The target is an SH3 domain-containing protein from Streptomyces, possibly a single domain of it: MPYGTVTAPSGVYERQYPSTDSHILGGLAYRAQVGLKCKVRAQNIDGNPVWYLLRDRQAWVAARYVANTGSVPYCNQV

The starting binder is a nanobody (VHH) of 119 residues: EVQLVESGGGVVQPGGSLRLSCAASGFTFSRGFLYWYRQAAGIERELIASILFEDNIYYVDSVKGRFTISRDNSENTMYLQMNSLRAEDTGLYYCATMLFPRNSFRIVWGQGTLVTVSS

Folding the sequences together gives this model.
């Protein structure tokens, strides 16, 4: 199953839905590894419109700051 | 047109119970992400319970063991059973769904149903 690694030195916010307009639920530190459940195209963050739903938390992170280890399906395909 | 309509709110004493309903039209609940939010006066909406893929269910710590989210796909309705109600549970309760059109997402909100817990 795919996981992601946080690539931003300042970390990445975990969001309630895939937009910076949503509540910040927490954060993941630089180099943190998390399971990825699925992805959507949503708010564009620095040229990247993809957001990941985390596998073990109901939270979203901008893919711009997360490197994945494998293919992540779109949420409508799951 | 996707619509959600909440019902079941009302006034109840502390320790009491209410069952909220959320009826959907324009889509089927079995394919969407399903959420209950609440909003107390002067604060932002708070996610309190959700159902995602394969009935992956989440509760915020403040309602765990007291609230139960469920869905009835045959009635296209989601429920929130609220037990052991407390004054801090007072607020406007919204159901919401997240849908995934064309690899994107869309959130649809209900209008809300008021829950008042007071003696």
């Amino acid at each position: 199953m795919p996981y992601g690694t946080v690539t931003a030195p300042s970390g990445v916010y975990e969001r309630q839905y895939p937009s910076t307009d949503s509540h910040i639920l927490g954060g993941l530190a630089y180099r943190a590894q998390v399971g990825l459940k699925c992805k959507v195209r949503a708010q564009n963050i620095d040229g990247n419109p993809v957001w990941y739903l985390l596998r073990d938390r109901q939270a979203w992170v901008a893919a711009r700051y997360v490197a994945n280890t494998g293919s992540v399906p779109y949420c409508n395909q799951v | 047109e996707v619509q959600l309509v909440e019902s079941g709110g009302g006034v109840v004493q502390p320790g009491g119970s209410l069952r909220l309903s959320c009826a959907a039209s324009g889509f089927t609940f079995s394919r969407g992400f399903l959420y209950w939010y609440r909003q107390a006066a002067g604060i932002e909406r708070e996610l309190i319970a959700s159902i995602l893929f394969e009935d992956n269910i989440y509760y915020v710590d403040s309602v765990k063991g007291r609230f139960t989210i469920s869905r009835d796909n045959s009635e296209n309705t989601m429920y929130l059973q609220m037990n052991s109600l407390r004054a801090e549970d007072t607020g406007l309760y919204y159901c919401a769904t997240m849908l995934f059109p064309r690899n994107s997402f869309r959130i649809v909100w209900g209008q809300g149903t008021l829950v008042t817990v007071s003696s």

The site spans target strands bearing Lys37, Val40, Arg41, Leu53 and Trp60, loops bearing Tyr17, Pro18, Gln58 and Tyr74, and helical Cys75 and Asn76. The nanobody's CDR3 loop covers the region around Trp60, while CDR2 lies against Leu53 and Gln58. Numbering is sequential along each chain and follows no antibody scheme. All structures and binding outcomes here are computational predictions, not measurements.

The starting binder serves as the current lead, and the first design adds F100L/N103V in CDR3. Computed binding goes down sharply. In the lead, Phe100 rests against target Val40, Trp60, Cys75 and Asn76, while binder Asn103 pairs its backbone with target Arg41 and hydrogen-bonds to Asn76. The variant cannot be placed reliably, so losing the aromatic ring, the polar amide or both could be responsible.

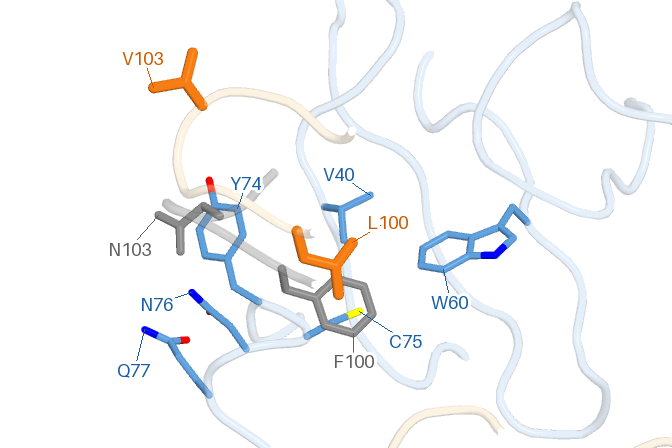
F100L/N103V near target Val40, Trp60, Tyr74 and Asn76, with old side chains gray, new ones orange and target residues blue. Each close-up shows one of several predicted models, with close polar atoms joined by dashes; the discussion ignores those that don't recur across predictions.

M98R, also in CDR3, is strongly disfavored by the calculation. Met98 lies against the rings of target Tyr17 and Trp60, and the arginine variant finds no dependable binding mode. A flexible, nonpolar side chain probably suits this patch because a charged one is costly to remove from water.

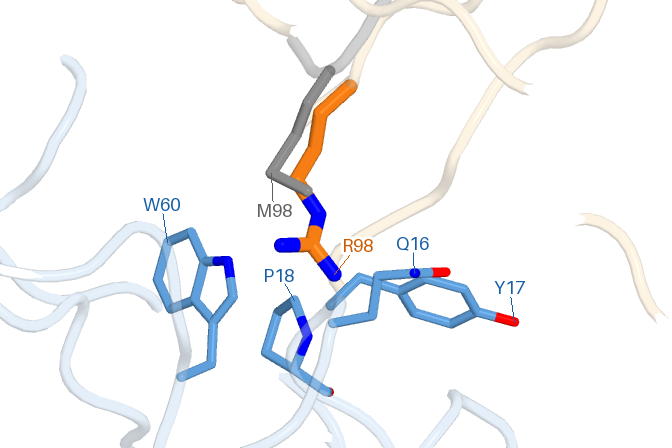
M98R overlaid on the lead's pose, beside target Tyr17, Pro18 and Trp60.

The F100Y design is predicted to bind worse. Tyrosine adds only a hydroxyl to the ring that meets target Val40 and Trp60, yet the complex becomes uncertain. The patch may lack room or a hydrogen-bond partner for that group.

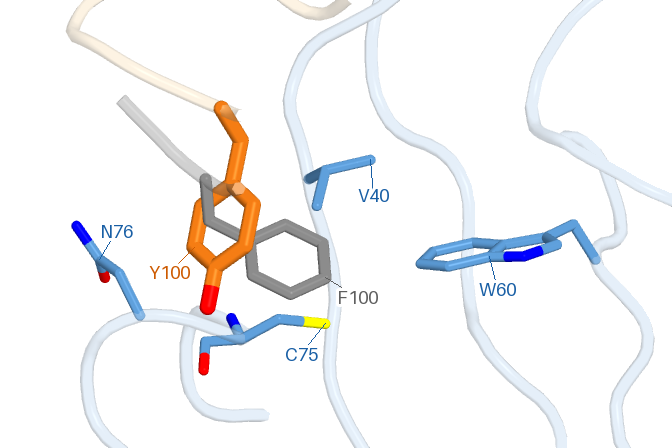
F100Y overlaid on the lead's pose, among target Val40, Trp60, Cys75 and Asn76.

S104G in CDR3 is predicted to be deleterious. Ser104 hydrogen-bonds to the backbone of target Arg41. Glycine removes the hydroxyl and adds flexibility, either of which might explain why no convincing complex emerges.

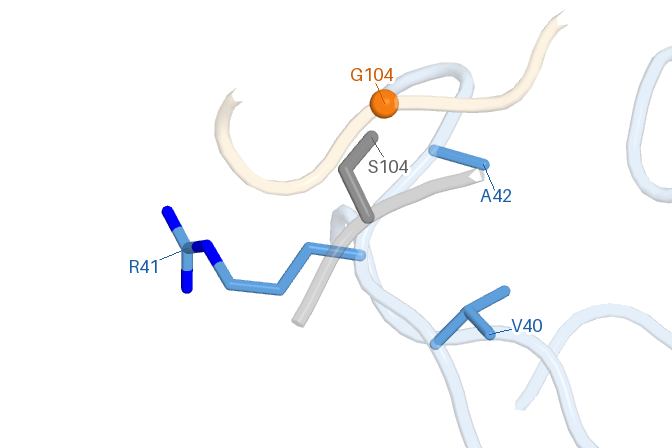
S104G overlaid on the lead's pose, next to target Val40, Arg41 and Ala42.

With F53L/Y58R in CDR2, computed binding goes down. Leu53 of the binder keeps phenylalanine's contacts with target Lys37 and Val78 but loses target Cys38 and Leu53. Binder Arg58 gains a hydrogen bond to the backbone of target Asp56, while binder Asn56 loses its bond to target Gln58. Reduced packing is a plausible cause, though this design cannot separate the mutations.

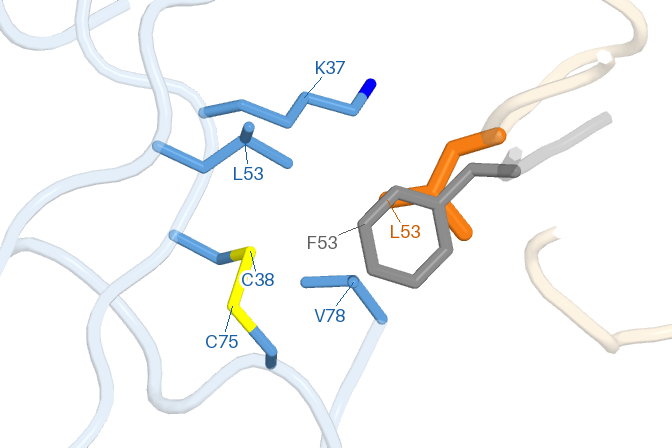
F53L with target Lys37, Cys38, Leu53 and Val78.

The calculation disfavors S50N in CDR2. Asparagine preserves serine's hydrogen bond to target Gln58 and adds packing there, but binder Leu52 loses touch with target Leu53. A local shift of the loop may outweigh the gain.

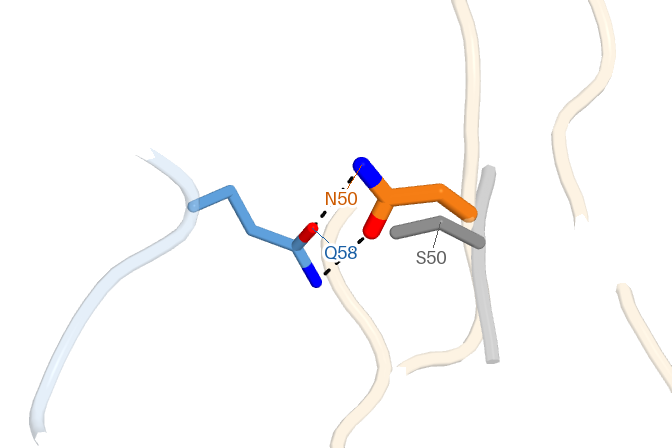
S50N beside target Gln58.

R102G in CDR3 is predicted to be beneficial, and this design becomes the current lead. Arg102 only grazes target Asn76, whereas Gly102 hydrogen-bonds to it through the backbone. Binder Asn103 gives up its own bond to that residue and settles against target Arg41. Glycine's conformational freedom may let the loop fit more closely.

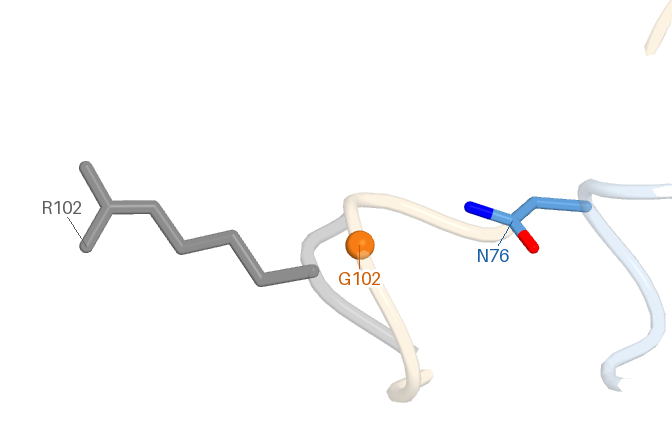
R102G beside target Asn76.

On this new lead, F53Y/F100W is predicted to be severely damaging. Both mutations enlarge phenylalanines that already pack against the target, one at Lys37 and Leu53, the other at Val40 and Trp60. Crowding is a reasonable guess, but there is no trustworthy structure to confirm it.

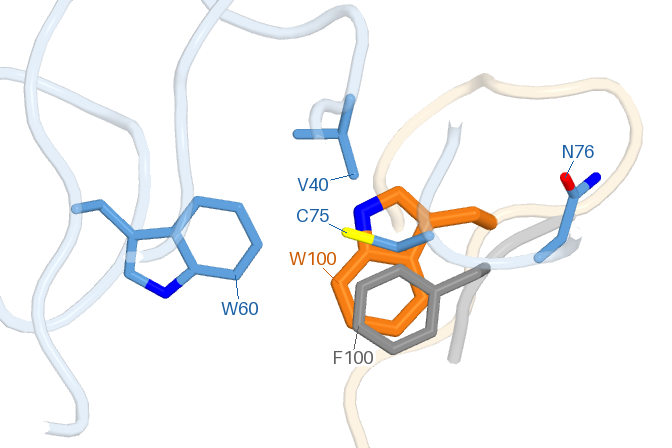
F100W among target Val40, Trp60, Cys75 and Asn76.

Y58R alone is predicted to be neutral and is not kept. Arginine packs against target Gln58, which tyrosine only brushes in this lead, and binder Phe53 gains contact with target Cys75. This suggests that F53L contributed to the earlier F53L/Y58R loss, although the backgrounds differ.

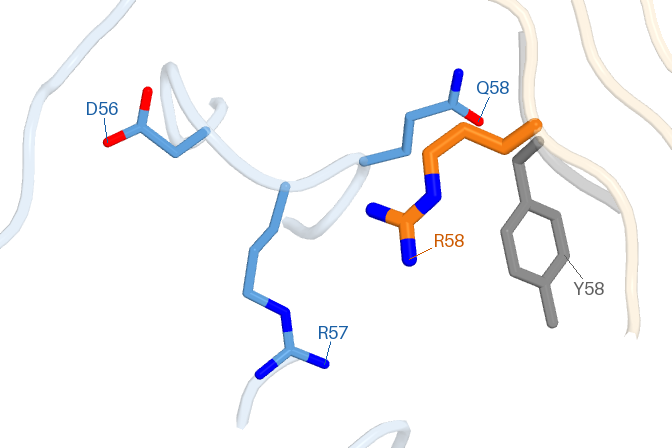
Y58R near target Asp56, Arg57 and Gln58.

N103D leaves computed binding about the same, so the lead stands. Aspartate retains the backbone pairing with target Arg41 and the packing against Arg41 and Tyr74. A main-chain hydrogen bond can readily survive an exchange between side chains of similar shape.

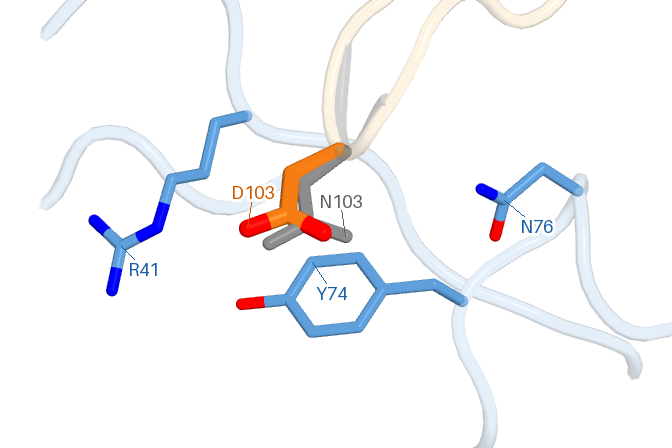
N103D with target Arg41, Tyr74 and Asn76.

I107F in CDR3 is predicted to be tolerated, without a gain that would carry it forward. Phenylalanine fails to hold isoleucine's contact with target Tyr17, and binder Phe105 also leaves that ring. These particular contacts appear to contribute little.

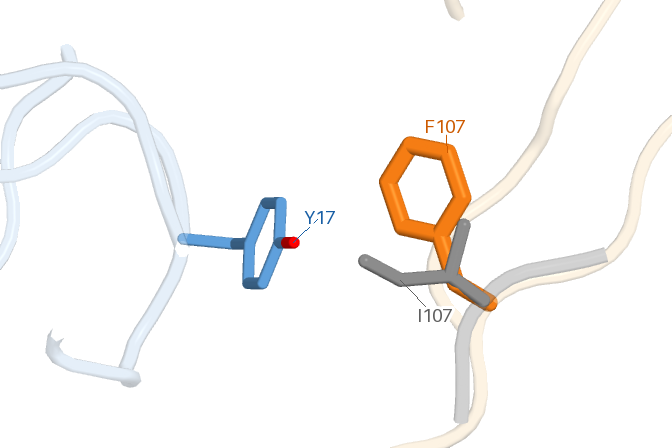
I107F beside target Tyr17.

The calculation is indifferent to S50R, and the lead is unchanged. Arginine still hydrogen-bonds to target Gln58, now at its backbone, and binder Glu54 gains a salt bridge to target Lys37. Since arginine fits, size alone is unlikely to explain the S50N result.

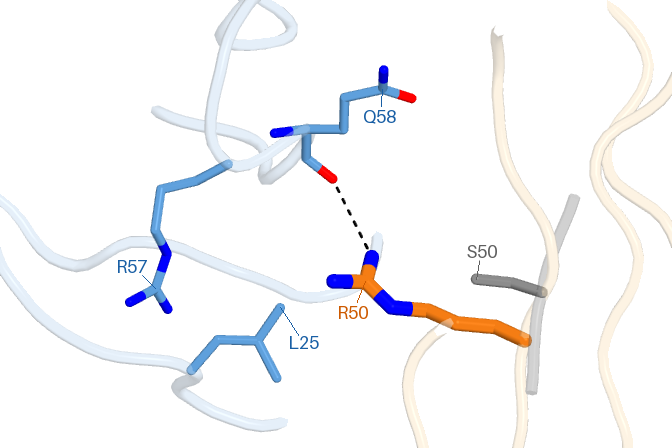
S50R near target Leu25, Arg57 and Gln58.

The F53L/F105P design is predicted to bind far worse. In the lead, Phe105 of CDR3 covers target Tyr17, Pro18, Val40 and Ala42. Proline removes that aromatic surface and constrains the backbone, while F53L trims the CDR2 packing surface. The variant's placement is unresolved, and either change may contribute.

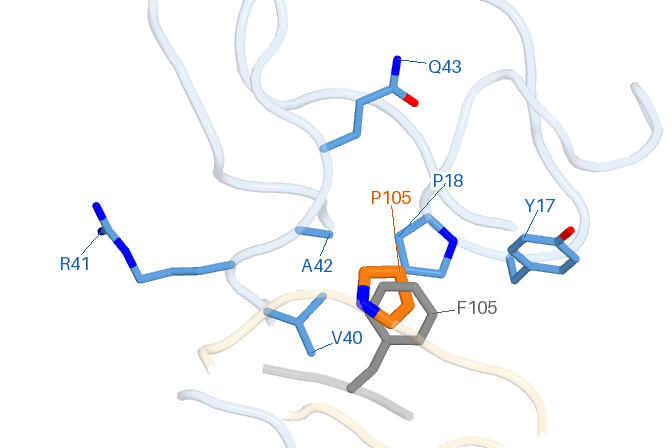
F105P overlaid on the lead's pose, among target Tyr17, Pro18, Val40 and Ala42.

M98S/N103L is disfavored by the calculation. Binder Leu103 keeps asparagine's contacts, but Ser98 loses methionine's hold on target Tyr17 and Trp60. Hydrogen bonds from binder Tyr37 and Ser104 to target Gln16 and Arg41, respectively, also disappear. The pattern points toward the shortened side chain at position 98 without proving it.

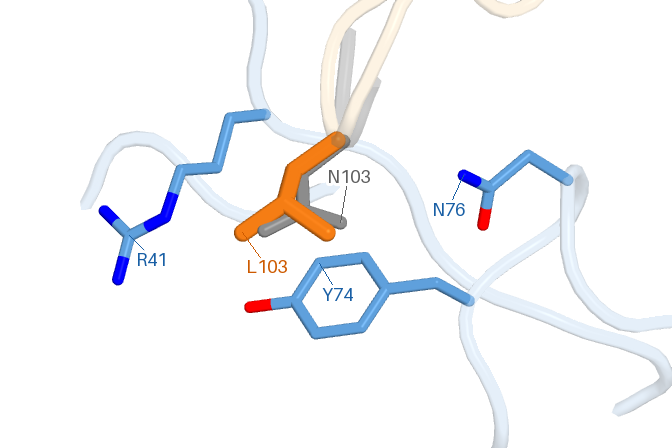
N103L with target Arg41, Tyr74 and Asn76.

With L52D/Y58R in CDR2, computed binding goes up, and both mutations join R102G in the current lead. Binder Asp52 trades packing against target Leu53 for a salt bridge to Lys37, which binder Glu54 also engages. Binder Arg58 forms a salt bridge to target Glu14 and hydrogen-bonds to the target backbone at Leu25 and Arg57. Charge complementarity seems to outweigh the packing that binder Phe53 loses. Y58R alone was neutral, but L52D is untested alone, so the benefit may require both.

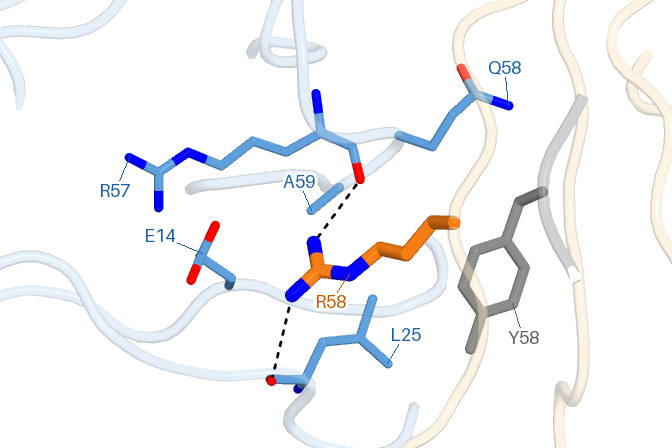
Y58R among target Glu14, Leu25, Arg57 and Gln58.

I51W in CDR2 is predicted to be advantageous and is carried forward. Ile51 scarcely reaches target Gln58, and tryptophan makes no lasting target contact. However, binder Phe33 in CDR1 now packs against target Gln58 and Trp60 and makes a backbone hydrogen bond to Gln58. Some contacts lapse, including the bridge from binder Glu54 to target Lys37. The effect is presumably indirect, through repositioning of the neighboring loops.

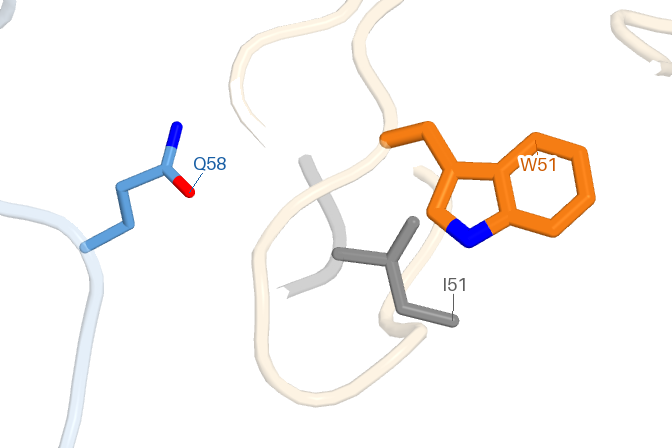
I51W near target Gln58.

The best design overall is I51W/L52D/Y58R/R102G, which is predicted to bind far better than the starting nanobody: EVQLVESGGGVVQPGGSLRLSCAASGFTFSRGFLYWYRQAAGIERELIASWDFEDNIRYVDSVKGRFTISRDNSENTMYLQMNSLRAEDTGLYYCATMLFPGNSFRIVWGQGTLVTVSS

Its interface is modelled with moderate confidence. In this final model, binder Phe53 packs against target Lys37, Leu53, Arg55, Arg57 and Gln58. The salt bridges from binder Asp52 and Arg58 are not evident, so their role remains tentative.

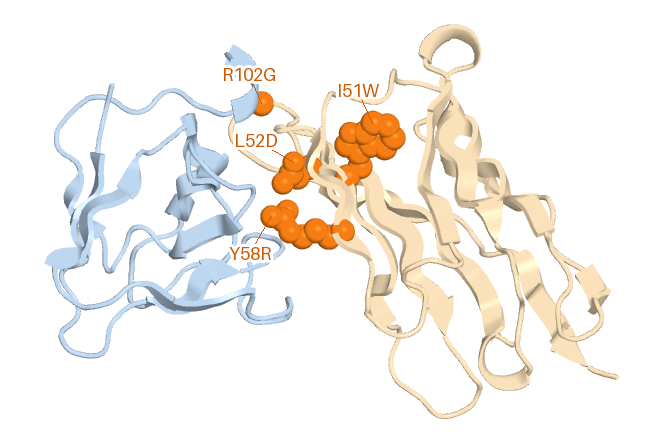
The final complex, with the target pale blue, the binder pale orange and the mutated side chains as orange spheres.

For this target, the predictions favor a nonpolar CDR3 core: Met98 against target Tyr17 and Trp60, Phe100 against target Val40 and Trp60, and probably Phe105 against target Pro18 and Ala42. They also favor binder Gly102 and Ser104 for hydrogen bonds to target Asn76 and Arg41, while position 103 pairs through its backbone and accepts asparagine or aspartate. In CDR2, they prefer bulky Trp51 and the charged combination of Asp52 and Arg58, with Phe53 retained. They argue against arginine at binder position 98, tyrosine at 100, glycine at 104 and asparagine at 50. Less directly, from paired mutations, they also discourage shortening Met98, resizing Phe100 and placing proline at 105.